Researcher: This site on a bacterial STAS domain-containing protein mixes acidic side chains with polar groups, exposed hydrophobic residues and an arginine. How does a binder complement them all while paying the cost of displacing water?

The target sequence is: MSDKLVINITKNEADLAEFLLQGQIDEDSTFEEILSSKKSTIIIDFNKVTLINSCGVREWINFLEGVKDCSITYKNCPQVVIEQINMVHGFILPNTSIESFYAPYYSEKADDVLKVLLLSSQVVDGKAPKIEQDGEELEFDAIEAQYFQFLKQKG

The starting minibinder, 63 residues long, is: SRRMLRRAIRETRLAVKRFLLKIFLAIEYSGISPEEKERRKKELAGIEKRVAEIFNFLEEAVR

Modelled complex:
């Protein structure tokens, strides 16, 4: 199966465009679909991104120069993307917001980690929200100060 | 416990990823030719792929 990054335009309005990214962000990635179709507001949906390597980080940072004047929203960020934002200061611009992301929660019943989609507004005071599934309260399965670091980018 | 081992594997994976990114930046800011930079970055991408495969195996093994 192809791991190559594919970008689909999912909304195309007068002042807003939304793009769904699928696959891997790496040395072969290009972002012309975004650059040629951008609006004053762009939404980047990371839901189907599976991997970002070091070359991909560089390509992403280079791409951001072309959209630095846009209002940017990231949504549905997988754990790999959140970890990347926390690791590299330039992966997200000051004018970028994160609407939603996946967070790891442990289920004792399943003895496994579940990926729970959260809105950024659900994280209050840097603390993971309480999540229940089938009557079981799940336990957040990362270090709050580390995982939610991206929400403290004020100032 | 299995949960603690799973966490340790994940933390190690992040540490290794951070280290490999530092190597990438060292290549990028070196004084070698652009052609040599591209060759070394391609080698590093291969290493990153194998590292990811190893950690995928380890994470699955402790699941």
């Amino acid at each position: 199966m192809s791991d190559k990054l594919v970008i689909n335009i999912t909304k195309n309005e007068a002042d807003l465009a939304e793009f769904l990214l699928q696959g891997q962000i790496d040395e072969d990635s290009t972002f012309e679909e975004i650059l040629s179709s951008k609006k004053s507001t762009i939404i980047i949906d990371f839901n189907k991104v599976t991997l970002i390597n070091s070359c991909g980080v560089r390509e992403w940072i280079n791409f951001l120069e072309g959209v630095k004047d846009c209002s940017i929203t990231y949504k549905n960020c997988p754990q790999v993307v959140i970890e990347q934002i926390n690791m590299v200061h330039g992966f997200i611009l000051p004018n970028t917001s994160i609407e939603s992301f996946y967070a790891p929660y442990y289920s004792e019943k399943a003895d496994d980690v579940l990926k729970v989609l959260l809105l950024s507004s659900q994280v209050v005071d840097g603390k993971a929200p309480k999540i229940e599934q089938d009557g079981e309260e799940l336990e957040f399965d990362a270090i709050e100060a580390q995982y939610f670091q991206f929400l403290k980018q004020k100032g | 416990s299995r949960r603690m081992l799973r966490r340790a594997i994940r933390e190690t994976r992040l540490a290794v990823k951070r280290f490999l990114l530092k190597i990438f930046l060292a290549i990028e800011y070196s004084g070698i030719s652009p052609e040599e930079k591209e060759r070394r970055k391609k080698e590093l991408a291969g290493i990153e792929k194998r590292v990811a495969e190893i950690f995928n195996f380890l994470e699955e093994a402790v699941r």

Modeller: Every structure and effect here is computed, and none comes from a binding measurement. The binder's first helix supplies most of the starting interface, with help from the second helix and the final residue. Each candidate is compared with its parent, the best design so far.

Researcher: What does Phe24→Leu do in the first helix?

Modeller: It is predicted to weaken binding. Leucine still touches the target's Ser54, Cys55 and Arg58, but probably covers them less well than a flat ring. Binder Arg6 also loses its hydrogen bond to the backbone of target Asp111.

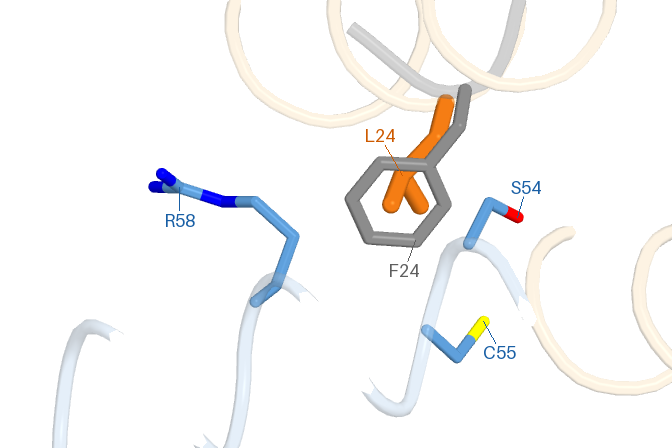
Phe24→Leu, with the old side chain gray, the new one orange, and target Ser54, Cys55 and Arg58 blue. Each close-up shows one of several predicted models, with close polar atoms joined by dashes; the text counts only contacts that most of the models share.

Researcher: And Lys17→His, in the middle of that helix?

Modeller: The modelled interaction gets weaker. Both residues lie against target Met87, but histidine trades lysine's hydrogen bond to the target's Ile52 backbone for one to Gln84. It may lack the reach.

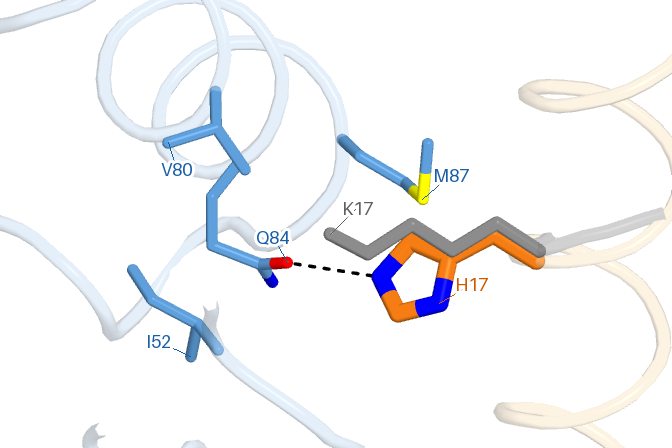
Lys17→His beside target Ile52, Val80, Gln84 and Met87.

Researcher: What about Arg6→Leu/Lys17→Met/Arg18→Ala?

Modeller: This candidate is predicted to bind worse. Positions 6 and 17 lose their hydrogen bonds to the target backbone, though Ala18 still meets target Met87. The binder shifts, and its Arg10 loses a salt bridge to target Glu83. No single substitution can be blamed.

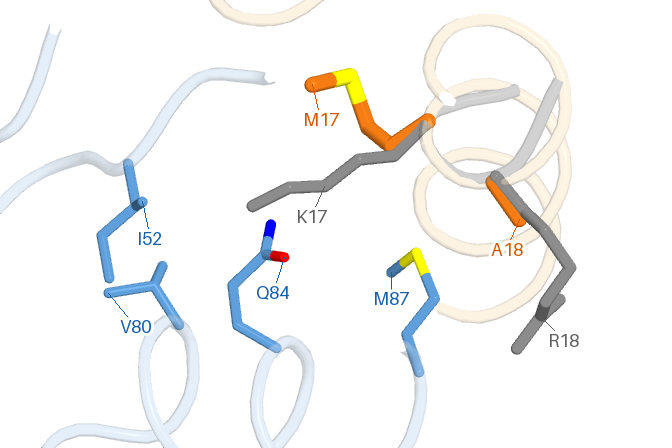
Lys17→Met/Arg18→Ala near target Ile52, Val80, Gln84 and Met87.

Researcher: And Arg6→Leu alone?

Modeller: Predicted binding is about the same, so the parent stays. Leucine gives up the bond to target Asp111 and only grazes Asp112, while binder Arg10 switches from target Glu83 to Asp141, perhaps compensating. The previous loss therefore probably involves position 17 or 18.

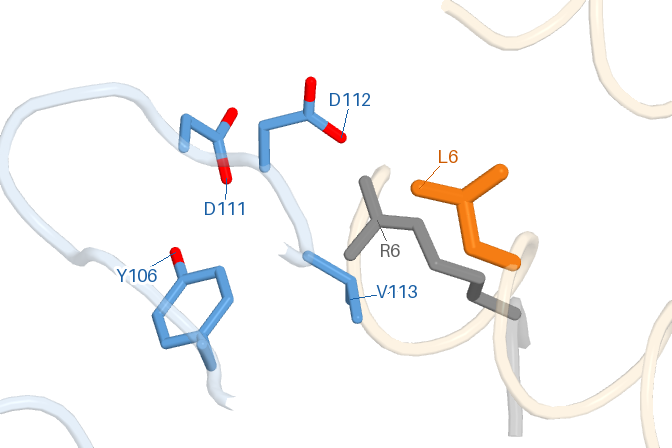
Arg6→Leu beside target Tyr106, Asp111, Asp112 and Val113.

Researcher: How does Arg6→Leu/Arg7→Gln/Lys17→Gln fare?

Modeller: It is predicted to bind far worse. Positions 6 and 17 again let go of the target backbone, and position 7's salt bridge to target Asp141 becomes a hydrogen bond. Binder Leu21 also leaves target Met87. Removing so much positive charge plausibly hurts against an acidic surface.

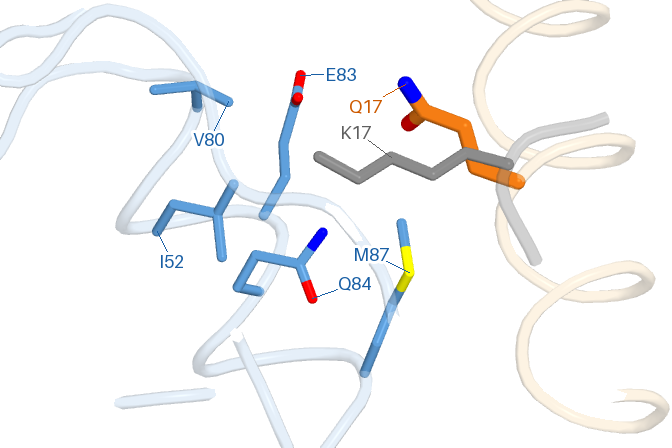
Lys17→Gln among target Ile52, Val80, Glu83, Gln84 and Met87.

Researcher: What about Arg7→Lys/Glu11→Ile/Lys17→Trp?

Modeller: The modelled interaction gets much weaker. Lys7 keeps the salt bridge to target Asp141, and position 11 has no lasting contact before or after. Trp17 spreads over target Asn53, Ser54, Gln84 and Met87 but loses the Ile52 hydrogen bond, a likely cost that this combination cannot isolate.

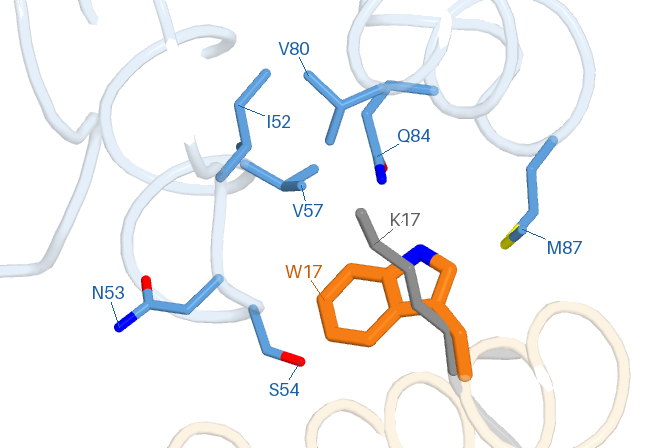
Lys17→Trp among target Ile52, Asn53, Ser54, Val57, Val80, Gln84 and Met87.

Researcher: What happens with Phe24→Asn?

Modeller: It is predicted to weaken binding. The small polar side chain keeps target Ser54 but loses Cys55 and Arg58, while binder Ala45 picks up target Glu27. Together with the leucine result, this suggests the patch prefers a broad aromatic face.

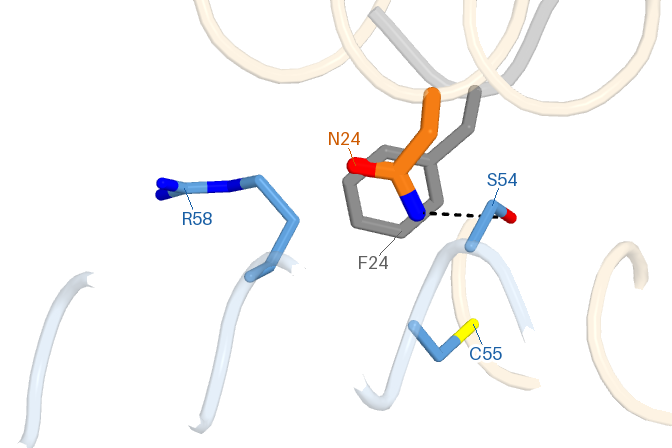
Phe24→Asn beside target Ser54, Cys55 and Arg58.

Researcher: And Arg2→Met, near the binder's amino terminus?

Modeller: The modelled interaction is essentially unchanged, and the parent stays. The salt bridge and backbone hydrogen bond to target Asp111 disappear, while binder Arg7 gains contact with target Ala142. Ion pairs at a helix end may add little because water competes for them.

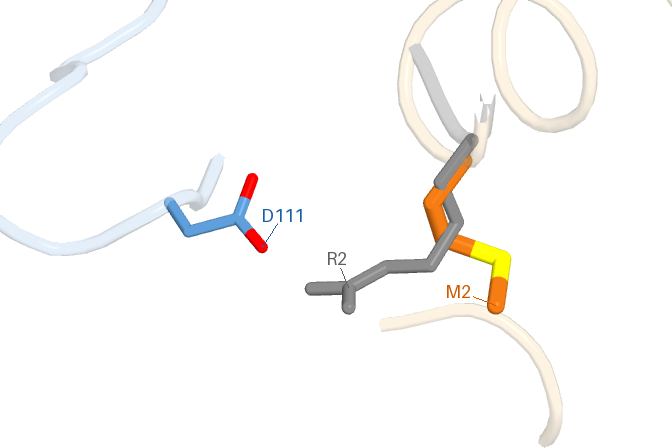
Arg2→Met beside target Asp111.

Researcher: What about its neighbour, Arg3→Lys?

Modeller: This is predicted to strengthen binding, and the candidate becomes the parent. Arginine touches target Tyr106 and pairs with Glu139 and Asp141, whereas lysine engages only Glu139. Binder Arg6 leaves the target's Asp111 backbone to pair with Asp141 and rest on Val113, and binder Arg10 reaches target Gln79. The benefit may lie in sharing out the acidic partners.

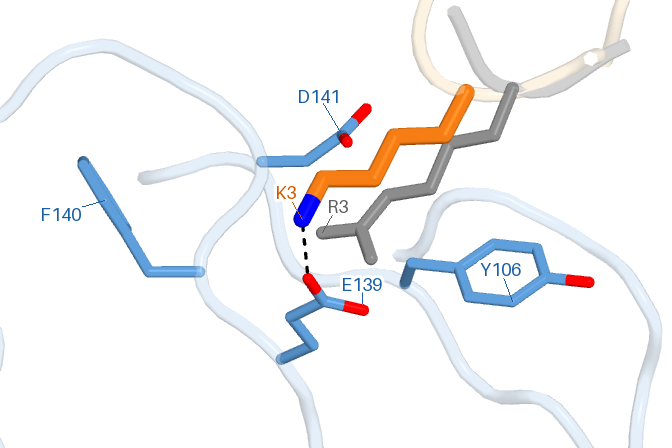
Arg3→Lys near target Tyr106, Glu139, Phe140 and Asp141.

Researcher: What does Lys17→Trp do by itself on this parent?

Modeller: The candidate is predicted to bind worse. Tryptophan keeps the contacts lysine now has with target Gln84 and Met87 and adds Asn53 and Ser54, but forfeits the Ile52 backbone bond. Wider contact apparently cannot replace it.

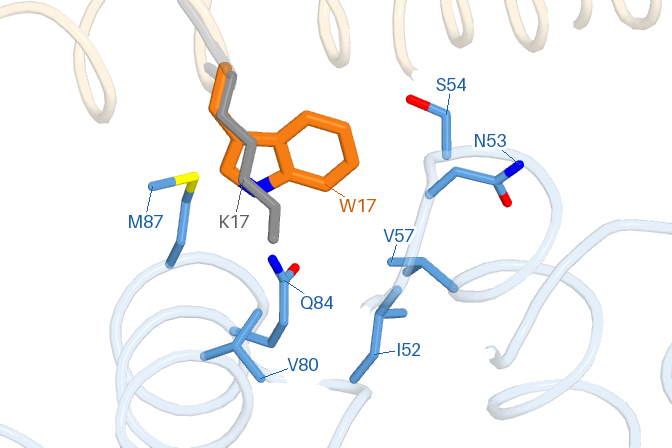
Lys17→Trp with target Ile52, Asn53, Ser54, Val57, Val80, Gln84 and Met87.

Researcher: And Arg10→Ser/Glu11→Gln/Ala45→Gly, spanning both helices?

Modeller: The modelled interaction gets stronger, so all three join Lys3 in the parent. Ser10 drops away from target Gln79 and Glu83, and binder Arg13 takes over the Glu83 salt bridge. Gln11 rests on target Ile143 and hydrogen-bonds to Gln146, both of which glutamate only brushes. Gly45 makes a backbone hydrogen bond to target Asn53, perhaps because losing the methyl allows a closer approach.

Elsewhere, binder Glu38 replaces Glu28 as the partner of target Arg58, binder Lys49 meets target Asp26, and binder Leu21 leaves target Ser54. The credit belongs to the set.

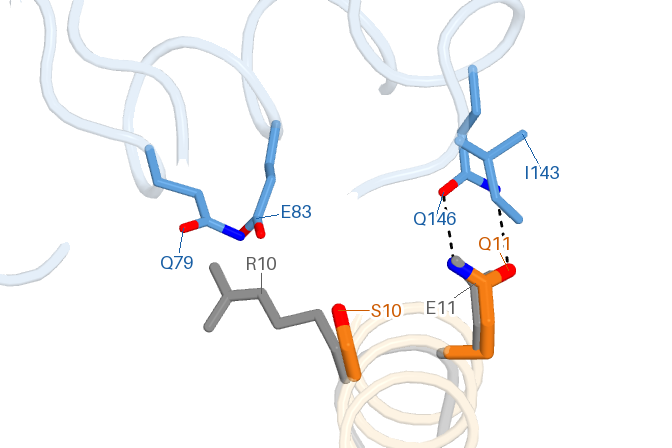
Arg10→Ser/Glu11→Gln near target Gln79, Glu83, Ile143 and Gln146.

Researcher: What does the reversal Lys3→Arg do here?

Modeller: It is predicted to weaken binding. Arg3 reclaims target Tyr106 and Asp141, while binder Arg6 abandons both, along with Val113, and returns to target Asp111. Binder Arg7 also pairs with Asp141. This supports the idea that lysine leaves room for Arg6.

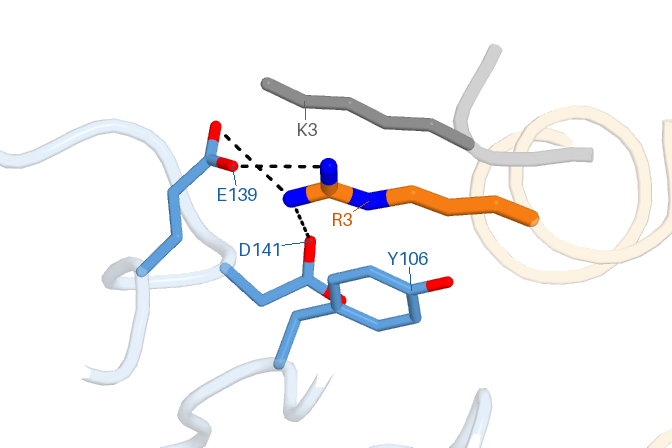
Lys3→Arg beside target Tyr106, Glu139 and Asp141.

Researcher: How about Arg6→Leu/Arg13→Lys/Lys17→Gln?

Modeller: That candidate is predicted to bind worse. Leu6 loses target Tyr106, Val113 and Asp141, and Lys13 fails to hold target Glu83 despite keeping its charge. Gln17 stays against target Met87 without the hydrogen bonds to Ile52 and Gln84. Any of these losses could contribute.

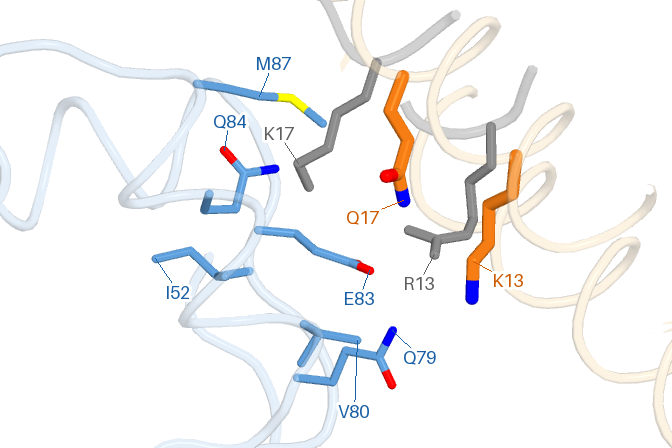
Arg13→Lys/Lys17→Gln among target Ile52, Gln79, Val80, Glu83, Gln84 and Met87.

Researcher: And Leu14→Ile?

Modeller: Predicted binding hardly changes, and leucine stays. Either isomer lies against target Glu83, so branching seems unimportant here. Target Arg58 swaps binder Glu38 for Glu28.

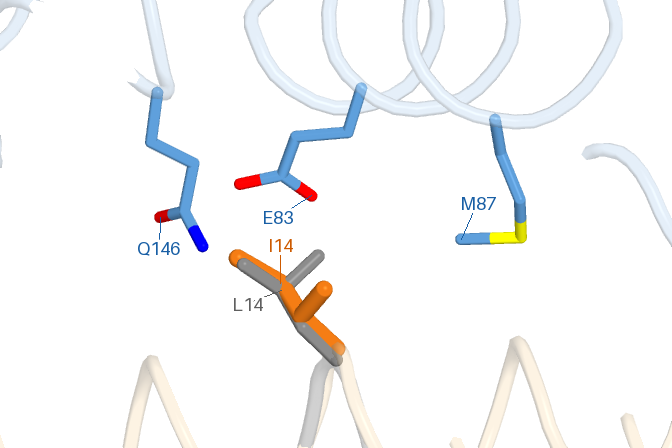
Leu14→Ile beside target Glu83, Met87 and Gln146.

Researcher: What comes of Lys17→Thr?

Modeller: The modelled interaction gets weaker. Threonine touches target Met87 but seems too short to bond with Ile52 or Gln84. Binder Arg7 moves from target Ile143 to Glu139 and Asp141, and binder Gln11 and Arg63 lose their hydrogen bonds to the target.

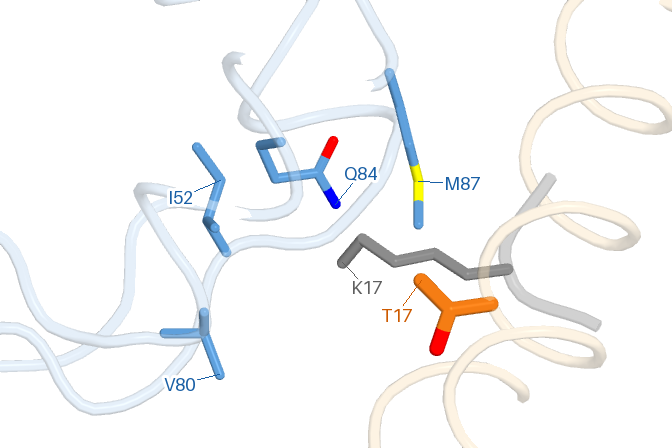
Lys17→Thr near target Ile52, Val80, Gln84 and Met87.

Researcher: And Arg18→Met?

Modeller: It is predicted to bind worse. Both side chains rest on target Met87, so the local contacts do not explain it. The lost charge may matter, or changes elsewhere: binder Arg7 again leaves target Ile143, and binder Arg63 loses its bond to the target's Val113 backbone.

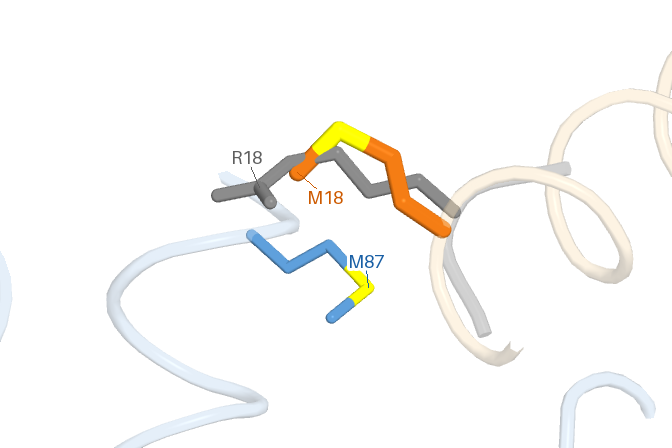
Arg18→Met beside target Met87.

Researcher: Which design comes out best overall?

Modeller: The one carrying Arg3→Lys/Arg10→Ser/Glu11→Gln/Ala45→Gly, which is predicted to bind far better than the start and has a confidently modelled interface.

Its sequence is: SRKMLRRAISQTRLAVKRFLLKIFLAIEYSGISPEEKERRKKELGGIEKRVAEIFNFLEEAVR

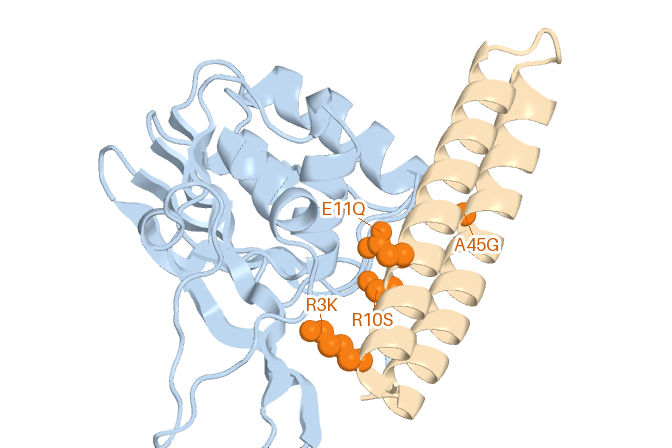
The final complex, with the target pale blue, the binder pale orange and side chains that differ from the start as orange spheres.

Researcher: So what does this target want from a binder?

Modeller: The predictions favor lysine at binder position 17, long and slender enough to lie along target Met87 and hydrogen-bond to the Ile52 backbone. They also favor Arg18 beside it, and an aromatic ring at 24 over target Ser54, Cys55 and Arg58.

For the target's acids, they favor well-distributed positive partners: binder Lys3 for Glu139, Arg6 for Asp141 and Arg13 for Glu83. Binder Ser10, Gln11 and Gly45 are favored as a group, bringing hydrogen bonds to target Gln146 and Asn53. Binder Glu48, Lys49 and Arg63 add polar contacts whose individual worth is untested, while positions 2 and 14 tolerate methionine and isoleucine respectively.

The predictions argue against replacing Lys17, shrinking Phe24, putting arginine at 3 or stripping several positive charges from the first helix at once.